# Mutating a minibinder against a Mannheimia haemolytica protein

The target was the plasmid stabilisation system protein of Mannheimia haemolytica.

Target sequence: MPKKLHNIYYTEEALIDLENIAISVSEFTGYASSGIRILEELENSINNLAIFPTMGVKGAIINTRELYHNGYRIVCEVKENEISIITIVHCSRLYP

Starting binder: MKEAEEEDDDDEEERLKLQELIQSLKKLAENSDDPEENMAILKEIVKVWRELLRRRIRKAEED

Here is the predicted structure of the unmutated complex.
């Protein structure tokens, strides 16, 4: 029986969020490596959803789940074979 | 005819090139102490990373 894997898709909003987070972190620290590291950590956390799609908690918006990493809230929608990454926001920001 | 039939085959090759480019840019950023150079490298990484993530992996067409 084949292993159950979910395909990960990023919405345009989520892609923009990742860009803004990386740039902001790098500007705050003064180092590009800080922005690279947070991108890698967020991507790794998201990729774990392909293996464990029920990670995290029920989201504030119906049919979403939220995974938390390093002060960021990763909001996704989980379906049978897909996970759509809707947005990624720092926990200090309002959400929804 | 299908010049870019499936797209997915061409996409996978391009994804691998993008992944290699990201790794090279990461090494460049790790070795750079110039703030202006670092920010330029990061912006390039983010641009490539966005394109990589936009390209989904299609598992194929087996039944």
């Amino acid at each position: 029986m084949p292993k159950k894997l979910h395909n990960i898709y990023y919405t345009e909003e989520a892609l923009i969020d990742l860009e803004n987070i990386a740039i902001s972190v790098s500007e705050f620290t003064g180092y590009a490596s800080s922005g690279i590291r947070i991108l890698e950590e967020l991507e790794n956390s998201i990729n774990n959803l392909a293996i464990f799609p029920t990670m995290g908690v029920k989201g504030a918006i119906i049919n979403t789940r939220e995974l938390y990493h390093n002060g960021y809230r990763i909001v996704c929608e989980v379906k049978e074979n897909e996970i759509s990454i809707i947005t990624i926001v720092h926990c200090s920001r309002l959400y929804p | 005819m299908k010049e870019a039939e499936e797209e997915d085959d061409d996409d996978e090759e391009e994804r691998l090139k993008l992944q290699e480019l990201i790794q090279s840019l990461k090494k460049l950023a790790e070795n750079s102490d110039d703030p202006e150079e670092n920010m330029a490298i990061l912006k390039e990484i983010v641009k490539v990373w966005r394109e990589l993530l936009r390209r989904r992996i299609r598992k194929a067409e087996e039944d």

All structures and binding effects were computed rather than measured.

## Leucine 53 to methionine, isoleucine 57 to asparagine, glutamate 61 to arginine

Following these mutations, the binder was predicted to bind more strongly. On its second helix, Met53 kept leucine's contacts with target Tyr10 and Leu15. Asn57, replacing a loosely engaged isoleucine, packed against target Tyr9 and Tyr10 and hydrogen-bonded to the latter's backbone. Arg61 newly reached target Tyr9 and Glu82, whose charge suits arginine better than glutamate. All three mutations entered the baseline, the design carried forward.

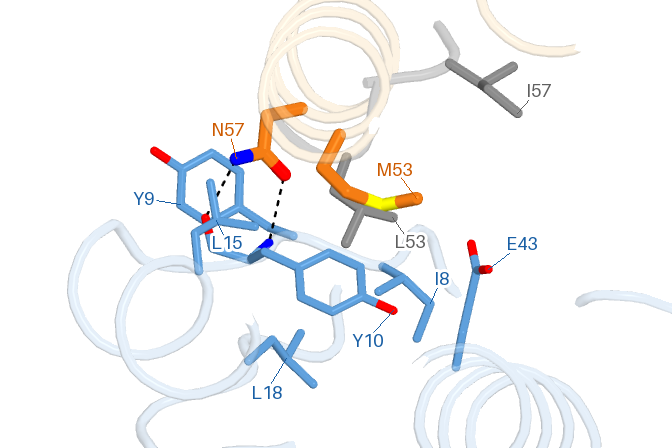
Leucine 53 to methionine and isoleucine 57 to asparagine (old gray, new orange), with target Tyr9, Tyr10 and Leu15 (blue). Throughout, dashed lines are the polar contacts of just the one model drawn; the description keeps to bonds found in a majority of the models.

## Isoleucine 45 to valine, tryptophan 49 to phenylalanine

Put simply, this pair made the modelled binder stick more tightly. Val45 still met target Ile36, while Phe49 touched target Leu18, Leu39 and Glu43, where tryptophan had touched only Leu39. Smaller side chains may have let the helix settle better. This variant became the baseline.

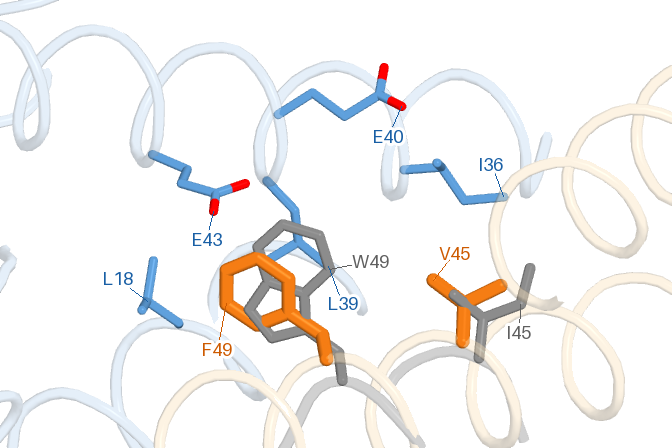
Isoleucine 45 to valine and tryptophan 49 to phenylalanine, with target Leu18, Ile36 and Leu39.

## Leucine 18 to tyrosine, leucine 25 to glutamate

In this variant, predicted binding was far weaker than in the baseline. Neither first-helix leucine had steadily touched the target, and Glu25 only grazed target Ile36. The leucines may instead have supported the binder's fold, and both stayed.

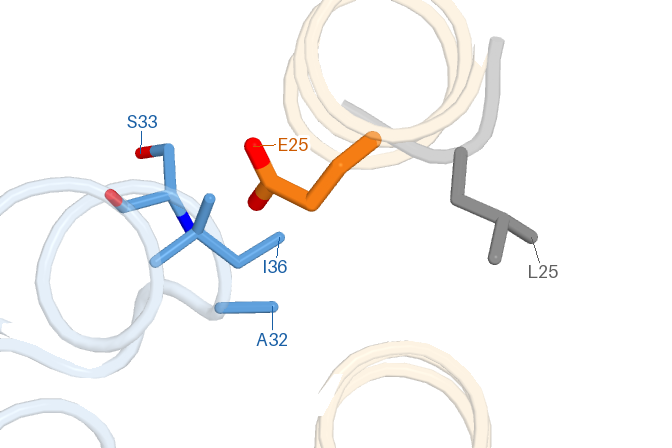
Leucine 25 to glutamate, with target Ala32, Ser33 and Ile36.

## Leucine 42 to phenylalanine, alanine 60 to glycine

Following these mutations, predicted binding fell sharply, and the baseline stood. Leu42 had nestled against target Ala22, Ile23 and Gly35, and Ala60 against target Asn7. The variant could not be placed reliably, so its contacts offered no explanation.

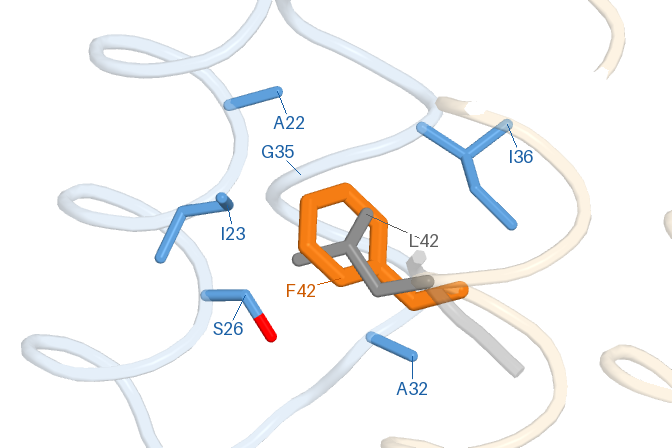
Leucine 42 to phenylalanine, with target Ala22, Ile23 and Gly35.

## Arginine 54 to tyrosine, asparagine 57 to glutamine

These changes made the modelled binder stick much less tightly and were dropped. Tyr54 replaced a salt bridge to target Glu12 with a hydrogen bond. The longer Gln57 kept the bond to target Tyr10's backbone but stopped packing against that residue. Either loss could have mattered.

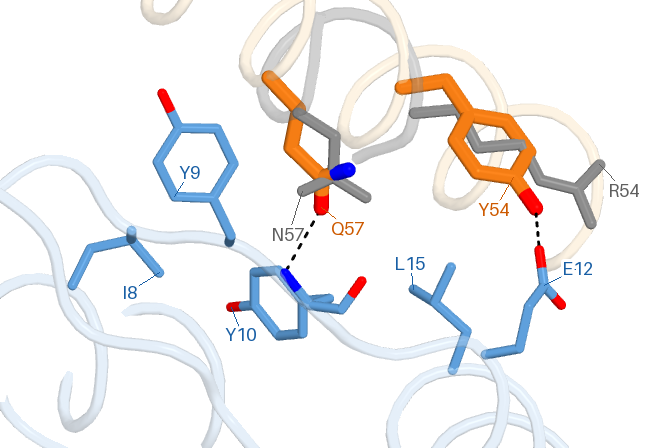
Arginine 54 to tyrosine and asparagine 57 to glutamine, with target Tyr10 and Glu12.

## Glutamate 30 to threonine, methionine 39 to proline, arginine 56 to histidine

Here the computed bond was weaker than in the baseline, which stayed. Position 30 remained peripheral, while Pro39 lost methionine's contact with target Glu27. His56 bonded to target Ile8's backbone instead of Asn47, perhaps lacking arginine's reach.

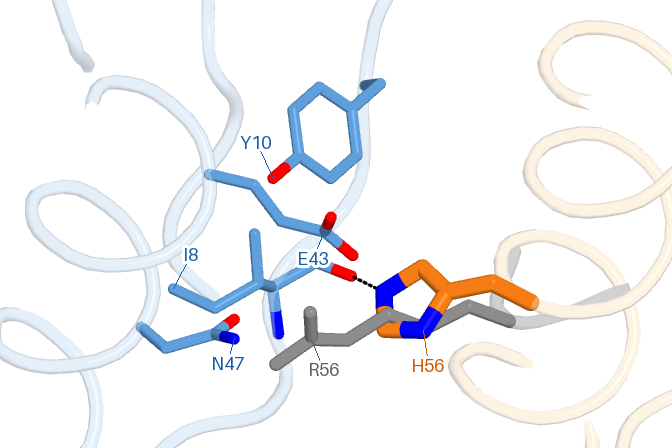
Arginine 56 to histidine, with target Ile8, Tyr10 and Asn47.

## Methionine 53 to leucine, asparagine 57 to isoleucine, alanine 60 to asparagine

Following these mutations, the binder was expected to bind far more weakly. Leu53 kept methionine's partners and Asn60 still bonded to target Asn7, but the nonpolar Ile57 could not hydrogen-bond to target Tyr10's backbone, a plausible cost. None was kept.

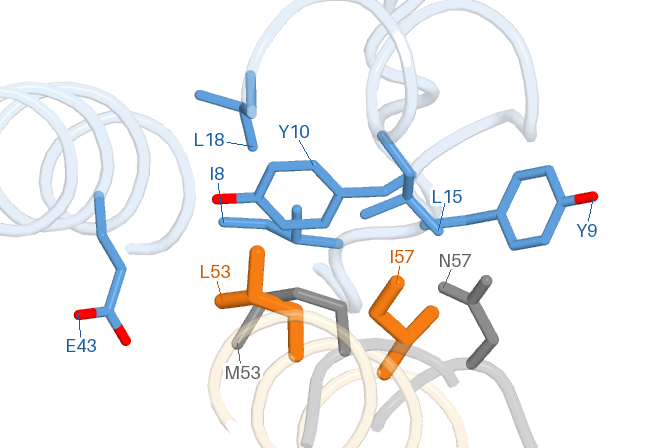
Methionine 53 to leucine and asparagine 57 to isoleucine, with target Tyr9, Tyr10 and Leu15.

## Asparagine 38 to arginine, arginine 56 to alanine

Put simply, this pair loosened the predicted grip and was discarded. Arg38 only brushed target Ala32, where asparagine had packed. The short Ala56 lost arginine's hydrogen bond to target Asn47 and scarcely reached target Ile8.

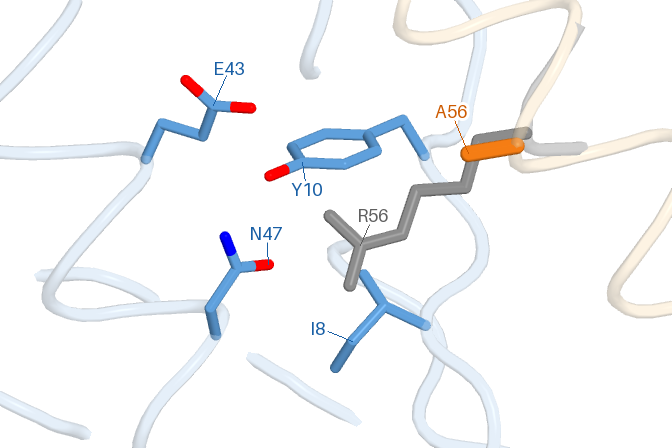
Arginine 56 to alanine, with target Ile8 and Asn47.

## Lysine 26 to valine, alanine 29 to glycine

In this variant, the modelled bond was much weaker than in the baseline. Val26 still touched target Ile36 but lost the salt bridge to target Glu40. Gly29 gave up light contacts and may have destabilised the first helix. Neither was retained.

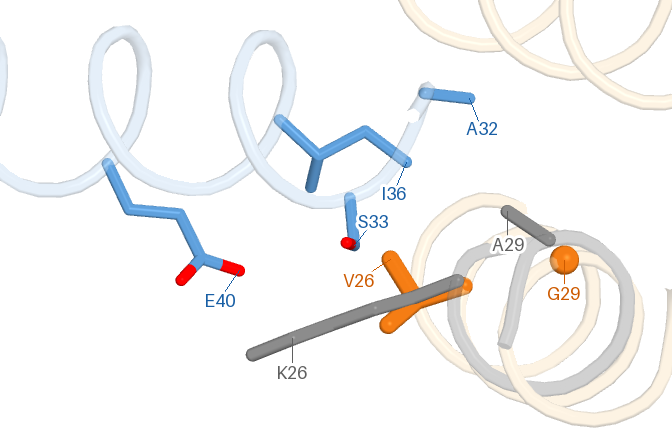
Lysine 26 to valine and alanine 29 to glycine, with target Ile36 and Glu40.

## Phenylalanine 49 to lysine, asparagine 57 to tyrosine

Following these changes, predicted binding was far weaker, so the baseline remained. Lys49 paired with target Glu43 but lost target Leu18 and brought charge beside the hydrophobic Leu39. Tyr57 lay along the target's Ile8 to Tyr10 strand without asparagine's hydrogen bond.

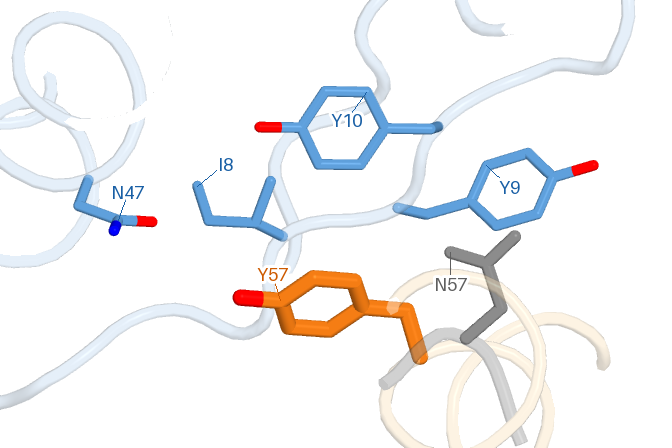
Asparagine 57 to tyrosine, with target Ile8, Tyr9 and Tyr10.

## Asparagine 38 to histidine, arginine 50 to valine

This pair made the binder stick more tightly in the prediction. His38 kept asparagine's contact with target Ala32, bonded to its backbone and reached target Tyr31. These gains may have outweighed the salt bridge to target Glu19 that Val50 surrendered. Both mutations joined the baseline.

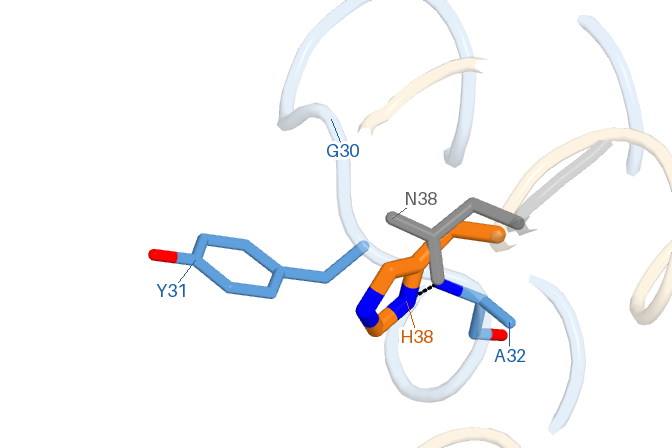
Asparagine 38 to histidine, with target Tyr31 and Ala32.

## Valine 45 to leucine, valine 46 to arginine, asparagine 57 to tyrosine

In this variant, computed binding was far weaker than in the baseline, which stood. The binder docked differently, perhaps to accommodate larger side chains. Leu45 kept target Ile36, Arg46 met target Ala22 and Ile23 instead of Glu19, and Tyr57 bonded to target Glu43 and Asn47 instead of Tyr10's backbone.

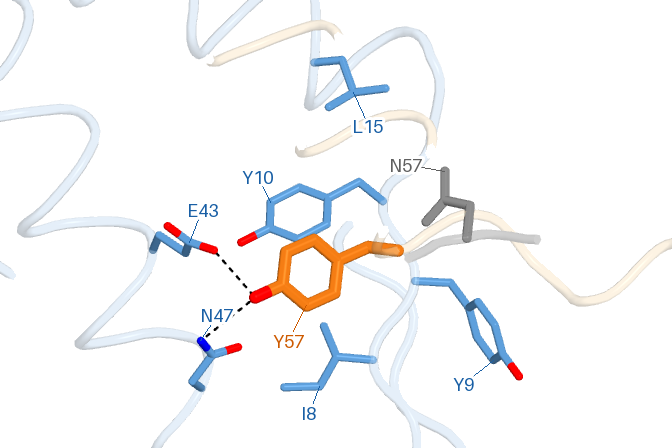
Asparagine 57 to tyrosine, with target Tyr10, Glu43 and Asn47.

## Glutamate 6 to arginine, lysine 26 to glutamate, lysine 59 to arginine

Following these mutations, the modelled binder bound much more weakly. Positions 6 and 59 stayed outside the interface. Glu26 lost the salt bridge to target Glu40 and probably repelled it, while the binder shifted and its His38 disengaged. All three were dropped.

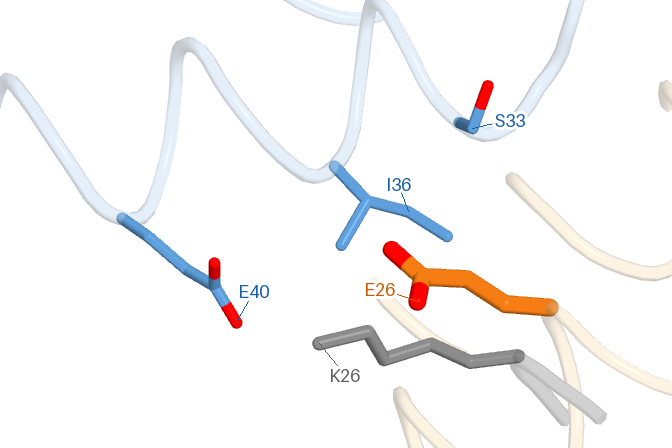
Lysine 26 to glutamate, with target Ser33, Ile36 and Glu40.

## Lysine 26 to arginine, valine 45 to isoleucine, phenylalanine 49 to tryptophan

Put simply, this trio greatly loosened the predicted grip and was discarded. Arg26 and Ile45 kept the same partners, and Trp49 added contacts, including a hydrogen bond to target Glu43. However, binder Leu42, Arg54 and Arg56 each lost packing, suggesting that extra bulk disturbed the fit elsewhere.

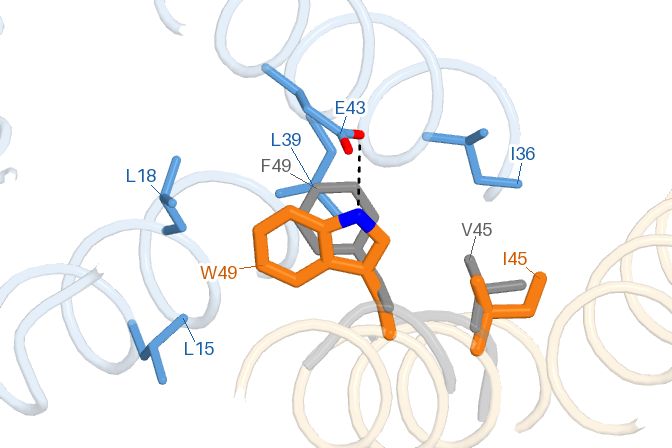
Valine 45 to isoleucine and phenylalanine 49 to tryptophan, with target Ile36, Leu39 and Glu43.

## Methionine 39 to histidine, isoleucine 41 to phenylalanine, arginine 56 to valine

Here the predicted bond was far weaker than in the baseline, which stayed. His39 lost methionine's packing against target Ile23, Ser26 and Glu27, and Phe41 found no steady partner. Val56 lost the hydrogen bond to target Asn47 and only skimmed the strand.

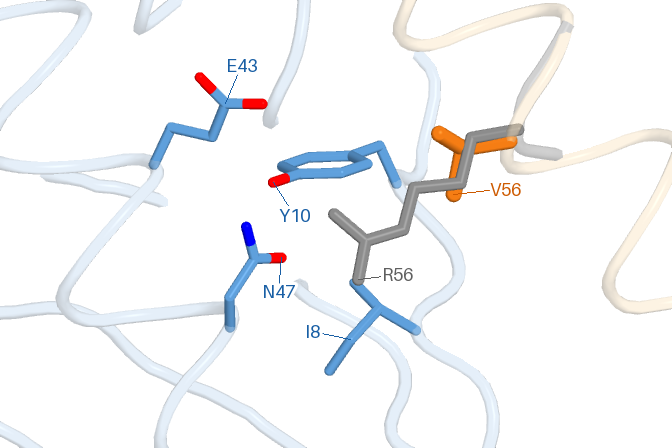
Arginine 56 to valine, with target Ile8, Tyr10 and Asn47.

## Alanine 40 to arginine, leucine 42 to phenylalanine

Following these mutations, computed binding weakened greatly, and neither was kept. Position 40 remained unengaged. Phe42 added target Ile36 to leucine's contacts, but the binder shifted and His38 lost its bond to target Ala32, as if the ring were too large for the site.

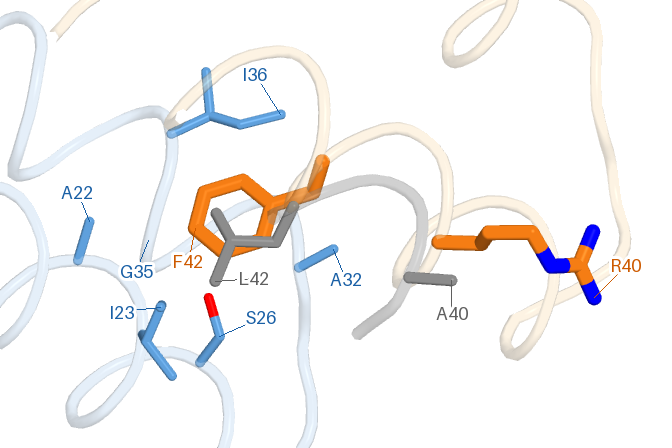
Alanine 40 to arginine and leucine 42 to phenylalanine, with target Ala22, Ala32 and Ile36.

## Phenylalanine 49 to leucine, arginine 61 to tyrosine

These changes made the modelled binder stick far less tightly. Leu49 kept target Leu39 but no longer reached Glu43, and the neutral Tyr61 lost the salt bridge to target Glu82. The binder also moved, and the variant was set aside.

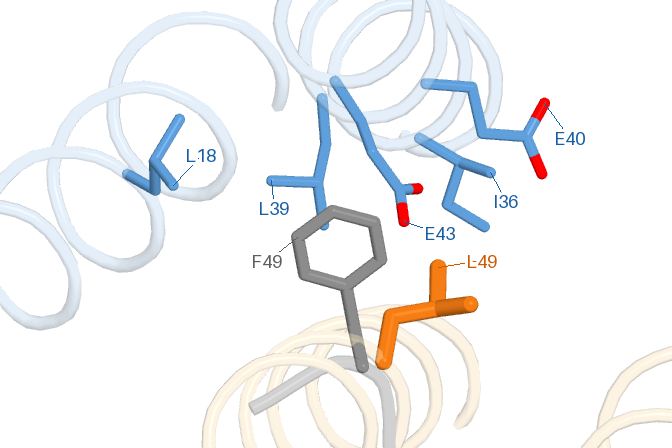
Phenylalanine 49 to leucine, with target Leu39 and Glu43.

## Arginine 56 to lysine, aspartate 63 to glutamine

In this variant, predicted binding was about as strong as in the baseline, which was retained. Lys56 traded target Ile8 and Asn47 for a salt bridge to Glu43, and the terminal Gln63 gained a hydrogen bond to target Asn7. Gains and losses apparently balanced.

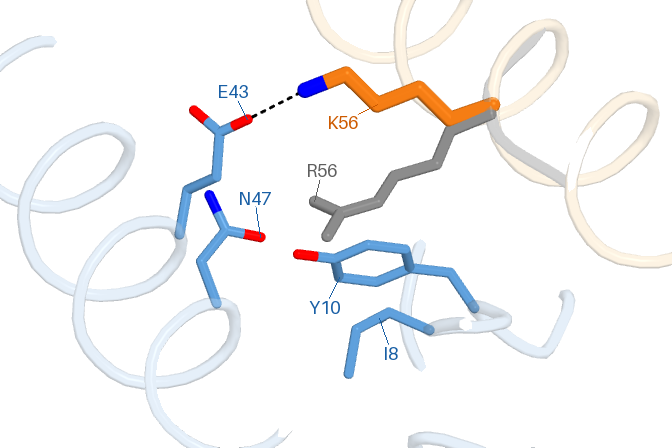
Arginine 56 to lysine, with target Ile8, Glu43 and Asn47.

## Methionine 39 to isoleucine, leucine 42 to phenylalanine, phenylalanine 49 to lysine

Following these mutations, the binder was predicted to bind far more weakly. Ile39 and Phe42 found new contacts but both lost target Ile23. Lys49 paired with target Glu43, yet binder Lys26 lost target Ile36 and Glu40, suggesting a wider disturbance. The baseline stood.

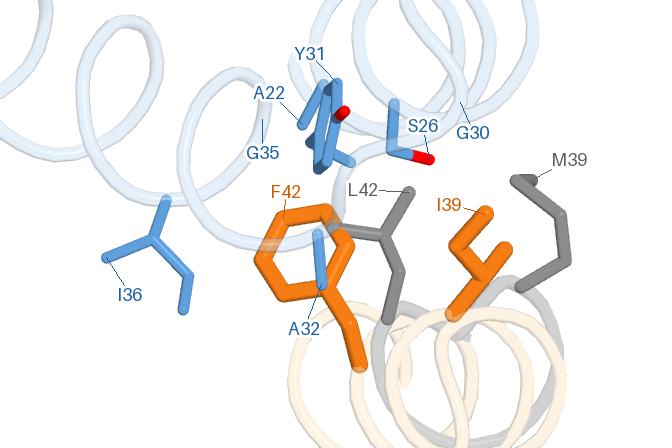
Methionine 39 to isoleucine and leucine 42 to phenylalanine, with target Ser26, Ala32 and Ile36.

## The final design and what the predictions favored

The best design, predicted to bind far more strongly than the start, carried the new residues His38, Val45, Phe49, Val50, Met53, Asn57 and Arg61.

Final binder: MKEAEEEDDDDEEERLKLQELIQSLKKLAENSDDPEEHMAILKEVVKVFVELMRRRNRKARED

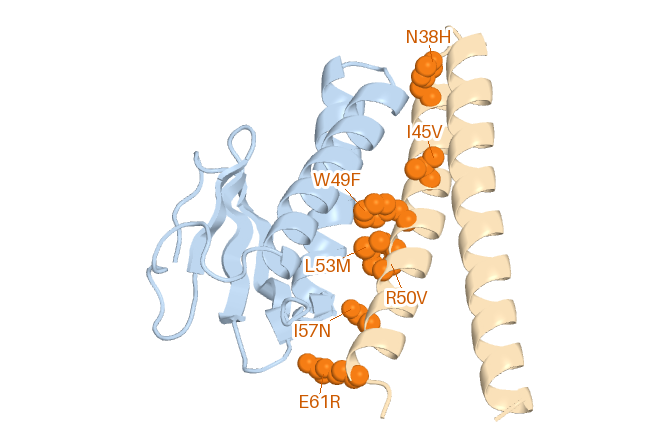
The final complex, with the target pale blue, the binder pale orange and mutated side chains as orange spheres.

Because mutations came in groups, each position's preference remained an inference. The predictions favored a closely fitted hydrophobic face on the second helix: Met39 and Leu42 around target Ile23, Val45 on Ile36, Phe49 on Leu39, and Met53 on Tyr10 and Leu15.

At either end of that face, they favored side chains that hydrogen-bonded to the target's backbone, His38 to Ala32 and Asn57 to Tyr10. They also favored positive charges at binder positions 26, 54 and 61, opposite target Glu40, Glu12 and Glu82, and a long basic residue at 56.

They disfavored variants that enlarged binder positions 42, 45 or 46, replaced Met39, Phe49 or Asn57, removed those positive charges, or put polar groups at 18 and 25.